The target is the helicase ATP-binding domain of the bovine viral diarrhea virus polyprotein. The site is a mostly helical surface, with a nonpolar middle and polar and basic side chains around its rim. A 64-residue minibinder meets it with two helices and adjoining loops.

Target sequence: ITSMNRGDFKQITLATGAGKTTELPKAVIEEIGRHKRVLVLIPLRAAAESVYQYMRLKHPSISFNLRIGDMKEGDMATGITYASYGYFCQMPQPKLRAAMVEYSYIFLDEYHCATPEQLAIIGKIHRFSESIRVVAMTATPAGSVTTTGQKHPIEEFIA

Starting binder: GEEDDEEIDLEDAKYIADIIRQNAKSPEEVRRFRSAIDQGEEYGFSPEVIRRLRAVIDELEREQ

The two are predicted to dock like this:
């Protein structure tokens, strides 16, 4: 994941509880530099706030930001931003592009959940996909032969 | 640009359709995608895009 270029879109499947909204964005920002900006979109506002509070307390050396509805925490200058899909999908296209290209990585949580906000974001960001790195995350198996309950890394599935 | 079309057009629909096909693996997931598409007008989906995406959903339901 940390070797992705702008324009790359990667879909990953992680086991429930494997840290897809916590440990994965943390590992990425520690690799690319804590001064960089990482965005994590989470469908439910309460879930986004909960992850934000948990991570802020657990990792005081990393900057965390929150954007859900009218609630704004942190200055967004560096670090990891947790936000709802709704926060961004209301932006006009030029403003959305300007905001999203400032992030080194954009994580899309619960990619399979299919809310209208998620589909709108997907449809809007594709137009500037070559300017961003997107990691789409889901807890379901990655579309291989599937339902075996194996917990192999996604790279083994690809290989 | 500043004057870019803000509606989700047919090229956007093609990309969304690919995402739906990759991710709608169960009847429950297919139903969720259909519900989202039916609400699409509020989020800039044209009626033609909605019809095209519904056709994708119909195909997936027949494959279940």
């Amino acid at each position: 994941i940390t070797s992705m270029n702008r324009g790359d879109f990667k879909q990953i499947t992680l086991a429930t509880g494997a840290g897809k909204t916590t440990e994965l964005p943390k590992a990425v920002i520690e690799e690319i530099g804590r001064h960089k900006r990482v965005l994590v979109l989470i469908p439910l506002r309460a879930a986004a706030e909960s992850v934000y509070q948990y991570m802020r307390l657990k990792h005081p050396s990393i900057s965390f930001n929150l954007r859900i509805g009218d609630m704004k925490e942190g200055d967004m200058a560096t670090g990891i931003t947790y936000a709802s899909y709704g926060y961004f999908c209301q932006m006009p296209q030029p403003k959305l592009r300007a905001a999203m290209v400032e992030y080194s990585y954009i994580f899309l949580d619960e990619y399979h959940c299919a809310t209208p906000e998620q589909l709108a974001i997907i449809g809007k960001i594709h137009r500037f996909s070559e300017s961003i790195r997107v990691v789409a995350m889901t807890a379901t198996p990655a579309g291989s032969v599937t339902t075996t309950g194996q917990k192999h890394p996604i790279e083994e599935f690809i290989a | 640009g500043e004057e870019d079309d803000e509606e989700i057009d047919l090229e956007d629909a093609k990309y969304i359709a690919d995402i739906i096909r990759q991710n709608a693996k169960s009847p429950e997931e297919v139903r969720r995608f259909r519900s989202a598409i039916d609400q699409g007008e509020e989020y800039g989906f044209s009626p033609e895009v909605i019809r095209r995406l519904r056709a994708v959903i119909d195909e997936l339901e027949r494959e279940q």

At the outset, the binder's first helix lies across target Ile122, Gly123 and His126, its second covers the stretch from Ala114 to Leu119, and its acidic N-terminal loop reaches Arg127. Nothing here is measured in a lab: the structures are predicted, and each outcome is judged by how the prediction scores the interface. Every design makes one mutation in the template, the best binder so far.

## Design 1: Tyr15→Gly

Tyr15, on the binder's first helix, rests against target Ile122 and His126, and glycine removes its side chain altogether. The design is inferior by the score. No reliable pose emerges, so I can only infer that the ring's surface is missed, or that glycine loosens the helix.

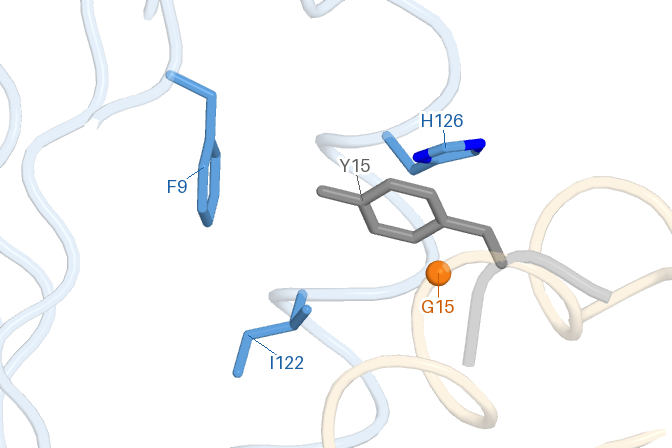
Tyr15→Gly, with the old side chain in gray, the new residue in orange, and target Phe9, Ile122 and His126 in blue. Each close-up shows one of several predicted models, with close polar atoms joined by dashes; some don't hold up in repeat predictions, and the text doesn't count them.

## Design 2: Asn23→Glu

Binder Asn23 hydrogen-bonds to target Gln11 and touches Tyr111. With the longer, charged glutamate, the score is about the same and the template stays. Glu23 keeps the hydrogen bond and leans on target His112 instead, apparently an even trade.

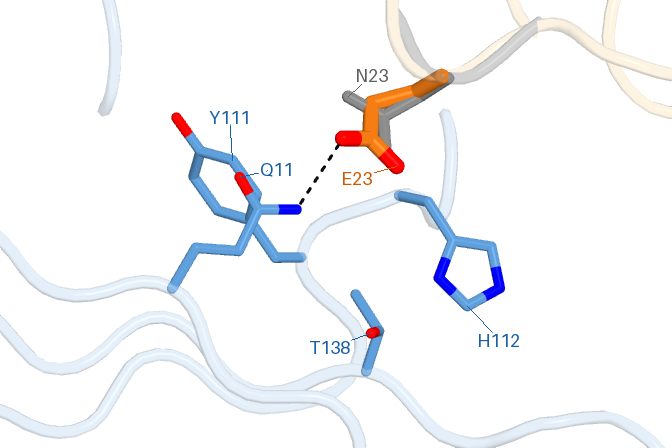
Asn23→Glu near target Gln11, Tyr111 and His112, with the old binder laid onto the new pose.

## Design 3: Ile37→Gln

Ile37, on the binder's second helix, only grazes target Leu119. When it becomes glutamine, the modelled interface deteriorates. The pose is uncertain, and so slight a contact explains little; perhaps isoleucine supports the binder's own hydrophobic core.

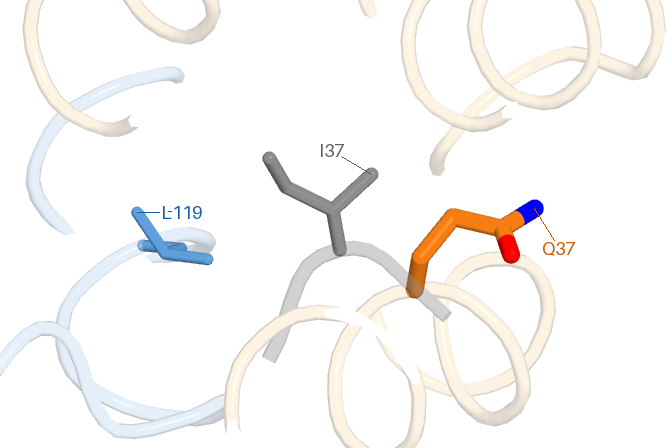
Ile37→Gln beside target Leu119.

## Design 4: Phe33→Arg

Binder Phe33 sits against target Ala114 and Leu119, and arginine swaps its ring for a flexible, charged chain. The score hardly moves, and phenylalanine stays. The binder cannot be placed with confidence, so this is no evidence that the nonpolar patch welcomes a charge.

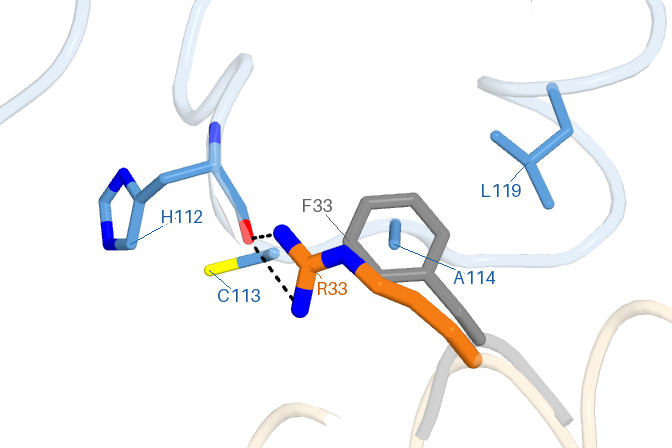
Phe33→Arg with target His112, Cys113, Ala114 and Leu119.

## Design 5: Phe33→Tyr

The same ring, lying on target Ala114 and Leu119, now receives a hydroxyl. This design is superior by the score and becomes the template. Tyr33 touches the same residues, so the contacts do not explain the gain. Possibly it preserves the nonpolar packing while offering a more polar tip to its surroundings.

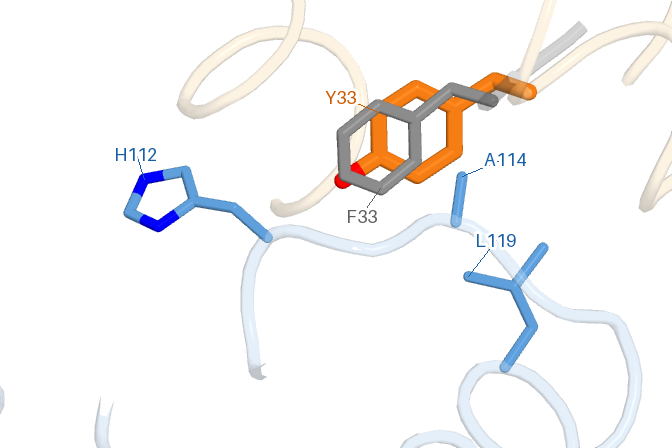
Phe33→Tyr with target His112, Ala114 and Leu119.

## Design 6: Asp9→Gly

Asp9, in the binder's N-terminal loop, forms a salt bridge with target Arg127. Cutting it back to glycine leaves the score essentially level, and aspartate is retained. Gly9 only brushes the arginine. The bridge seems dispensable, perhaps because binder Asp12 also pairs with that charge.

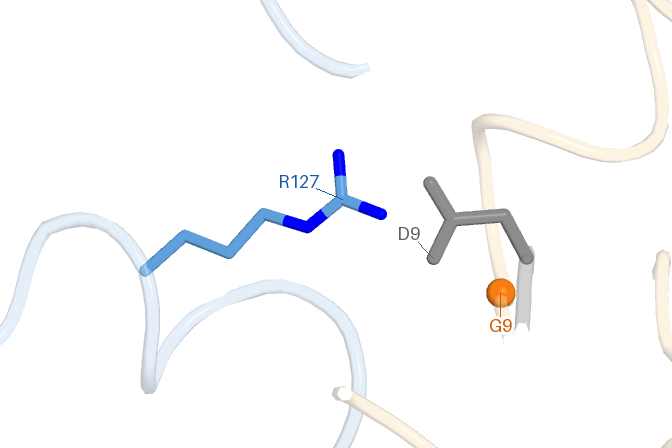
Asp9→Gly beside target Arg127.

## Design 7: Gln39→Glu

Binder Gln39 lies against target Pro116, and glutamate gives it a charge with little change of shape. The modelled interface is about as good as before, so the template stands. Glu39 still meets the proline, suggesting that this contact depends little on the terminal group.

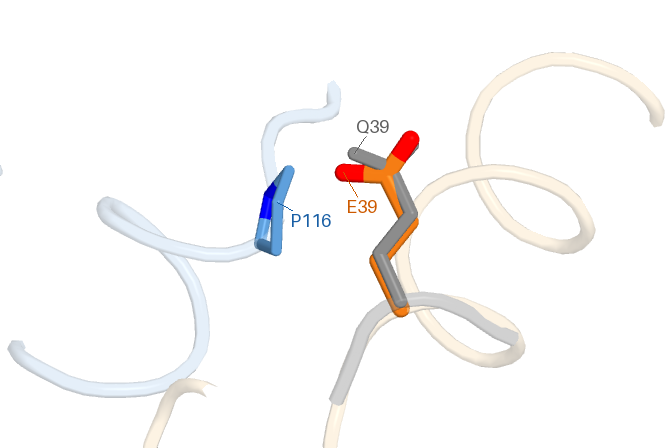
Gln39→Glu beside target Pro116.

## Design 8: Tyr15→Arg

Arginine replaces the binder tyrosine that covers target Ile122 and His126. The modelled interface deteriorates, and there is no trustworthy pose to inspect. Taken with the glycine result, this suggests that length cannot stand in for the ring; a positive charge may also be unwelcome near target Arg127.

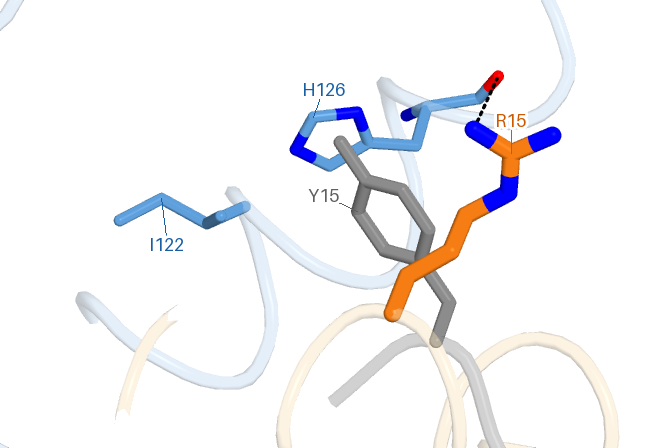
Tyr15→Arg with target Ile122 and His126.

## Design 9: Ile16→His

Binder Ile16 fits against target Gly123, where the lack of a side chain lets the helices come close. With histidine there, the design is far inferior by the score. Its placement is unreliable, but a rigid, polar ring plausibly suits such close, nonpolar quarters poorly.

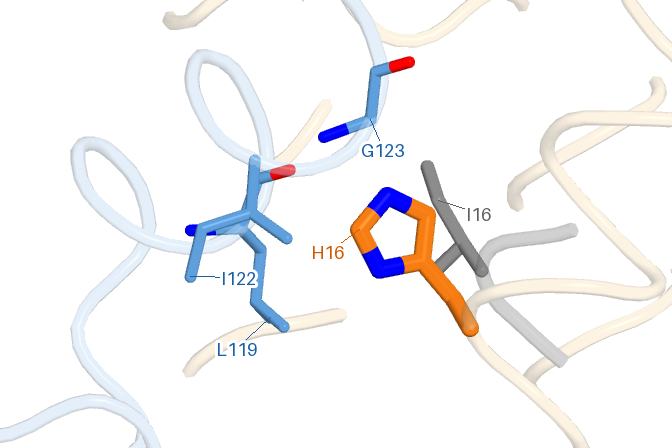
Ile16→His with target Leu119, Ile122 and Gly123.

## Design 10: Phe45→Trp

Phe45, in the loop after the binder's second helix, contacts target Leu119 and Ala120. On enlarging it to tryptophan, the modelled interface improves greatly, and this becomes the template.

Trp45 lies on target Pro116 and Leu119, and the binder shifts. Its Glu7 gains a backbone hydrogen bond to target Lys124, its Asp12 settles against that lysine, and its Glu11 meets Arg127. In exchange, binder Ile8 leaves Lys124, Tyr15 leaves Ile122, and Asp12 loses its hydrogen bond to His126. The gain probably reflects this reseating as well as the broader indole ring.

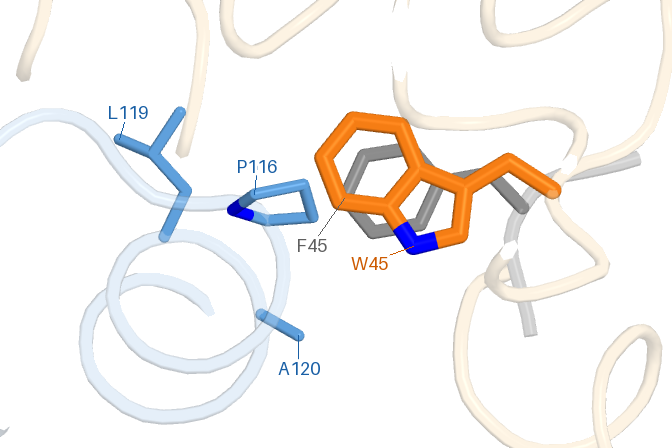
Phe45→Trp with target Pro116, Leu119 and Ala120.

## Design 11: Tyr43→Leu

Binder Tyr43 covers target Pro116 and Glu117. Leucine, hydrophobic but smaller and not flat, proves inferior by the score. It reaches both residues, yet nearby binder Trp45 loses its contact with target Leu119. The tyrosine may therefore help hold the tryptophan in place.

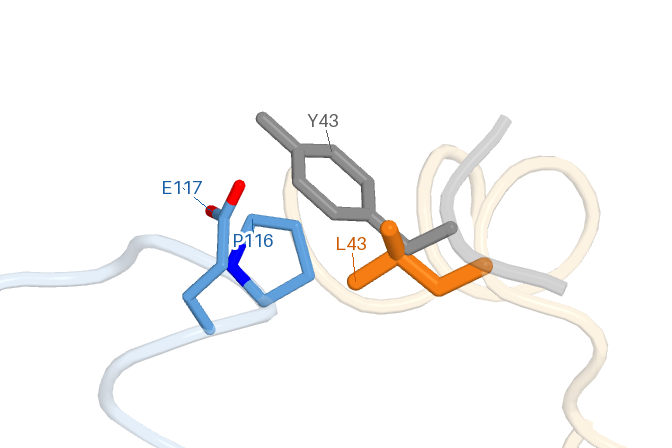
Tyr43→Leu with target Pro116 and Glu117.

## Design 12: Ile8→Val

Ile8, in the binder's N-terminal loop, touches target Ala120, and valine shortens it by a carbon. The score shows no real difference, and isoleucine stays. Val8 still reaches the alanine, so either branched side chain seems sufficient.

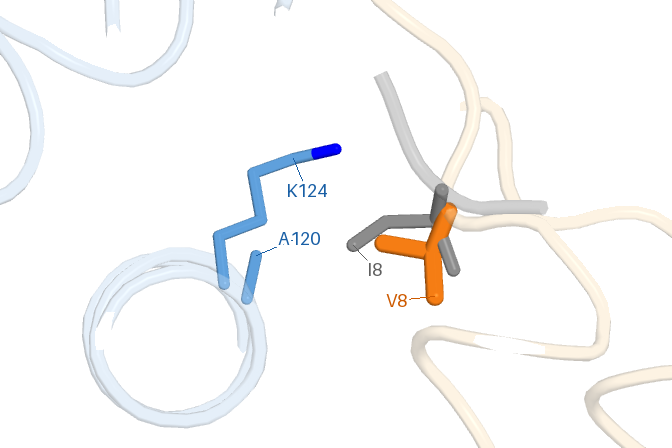
Ile8→Val with target Ala120 and Lys124.

## Design 13: Tyr15→Gly

Glycine is tried again, now that binder Tyr15 lies over target Gly123, His126 and Arg127. The result is inferior to the template by the score. Gly15 scarcely reaches Gly123 and His126, and binder Ile19 loses the histidine, although binder Asp18 gains a hydrogen bond to it. That bond evidently does not compensate, and the ring appears useful in both poses.

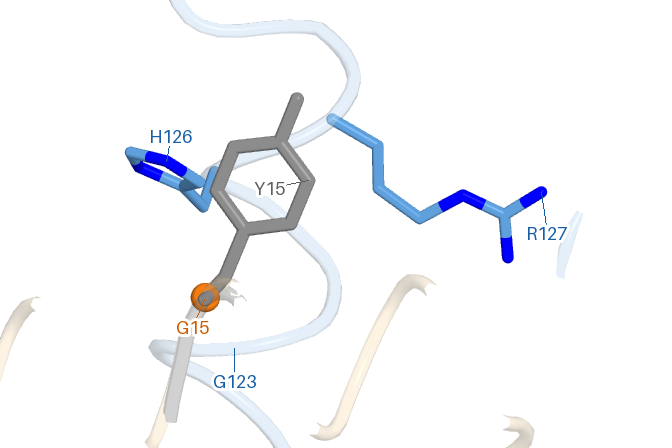
Tyr15→Gly with target Gly123, His126 and Arg127.

## Design 14: Asp12→Glu

Binder Asp12 rests on target Lys124 and forms salt bridges with both it and Arg127. Glutamate keeps the charge and adds a methylene. The modelled interface deteriorates sharply.

Glu12 touches Gly123 and Arg127 but bridges only to the arginine. The pose shifts, bringing binder Tyr15 to target Tyr111 and Ile122 while breaking the backbone hydrogen bond from binder Glu7 to Lys124. Aspartate's shorter reach seems to be what lets it serve both basic residues.

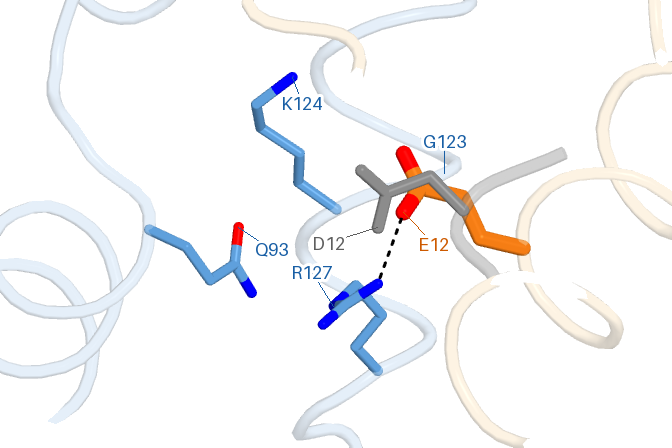
Asp12→Glu with target Gly123, Lys124 and Arg127.

## Design 15: Ile16→Leu

In this template, binder Ile16 contacts target Leu119. Leucine has the same size but branches one carbon farther out. By the score, it is far inferior.

Leu16 actually touches more of the target, adding Ile122 and Gly123. But the binder moves, and its Glu7 bond and Asp12 packing at target Lys124 are lost, as is its Glu11 contact with Arg127. With histidine also disfavored, I infer that isoleucine's particular shape helps seat the helix.

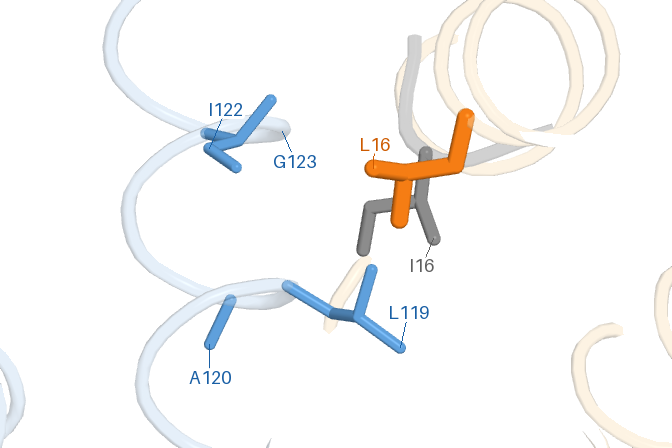
Ile16→Leu with target Leu119, Ile122 and Gly123.

## Design 16: Ile19→Leu

One turn along, binder Ile19 sits against target Ile122 and His126 and undergoes the same swap. The modelled interface deteriorates severely. Leu19 keeps Ile122 but trades His126 for Tyr111, and in the shifted pose binder Asp12 hydrogen-bonds to His126 and gives up its salt bridge to Lys124. Again, altered branching seems to draw the helix away from the lysine.

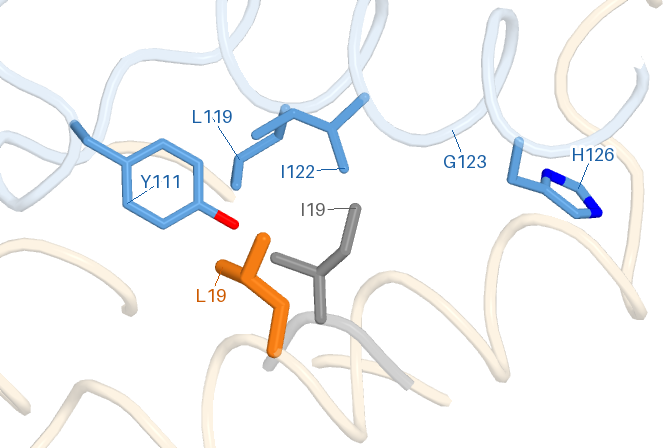
Ile19→Leu with target Tyr111, Ile122 and His126.

## Design 17: Asn23→Tyr

Binder Asn23, now touching target Tyr111 and His112, gives way to a much larger aromatic residue. The design is inferior by a wide margin on the score.

Tyr23 keeps those neighbors, hydrogen-bonds to target Gln11 and reaches Thr138 and Ala142. However, the pose shifts, and packing is lost between binder Asp12 and target Lys124, Tyr15 and Gly123, and Ile19 and His126. Bulk at this edge probably levers the helix off its central contacts, whereas the slimmer glutamate was tolerated in the starting binder.

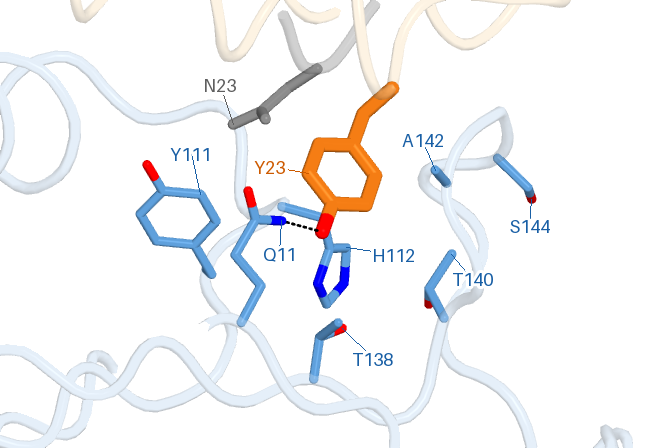
Asn23→Tyr with target Gln11, Tyr111, His112, Thr138 and Ala142.

## Design 18: Glu6→Phe

Glu6, in the binder's acidic loop, makes only glancing contact with target Lys124. With phenylalanine in its place, the modelled interface improves, and the mutation is kept. Phe6 nestles among target Cys89, Ala120, Ile121 and Lys124. The ring likely buries a largely nonpolar patch that glutamate left unused.

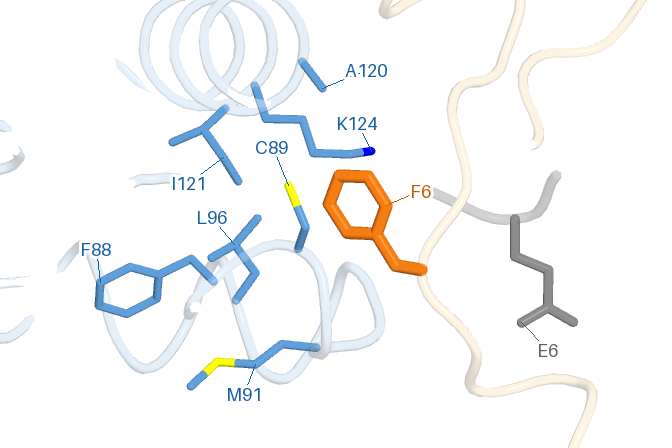
Glu6→Phe near target Cys89, Ala120, Ile121 and Lys124, with the old binder laid onto the new pose.

## The resulting binder

Design 18 is the best overall, carrying Phe33→Tyr, Phe45→Trp and Glu6→Phe. It is far superior to the starting binder by the score, and its interface is predicted with confidence.

Final binder: GEEDDFEIDLEDAKYIADIIRQNAKSPEEVRRYRSAIDQGEEYGWSPEVIRRLRAVIDELEREQ

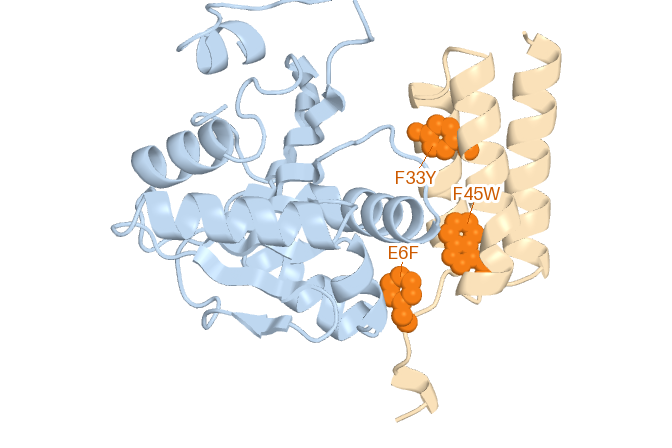
The whole final complex, with the target in pale blue, the binder in pale orange, and the side chains that differ from the start as orange spheres.

## What the target wants

The predictions favor aromatic rings on the target's nonpolar surfaces: binder Trp45 over Pro116 and Leu119, Tyr43 beside it, Tyr33 on Ala114 and Leu119, and Phe6 in the patch by Cys89 and Ile121. Along the binder's first helix they favor an exact fit, with a short acid at position 12 bridging target Lys124 and Arg127, tyrosine at 15 against His126, and isoleucines at 16 and 19. Binder positions 8, 9 and 39 look more forgiving, though each is tested with only one substitute.

They disfavor losing the rings at binder positions 15 and 43, polar replacements at 16 and 37, and a bulky ring at 23. Even conservative swaps at 12, 16 and 19 are very costly in the models, each shifting the binder and disturbing its contacts with target Lys124. Once that arrangement is in place, added contacts appear to help only when they leave it intact.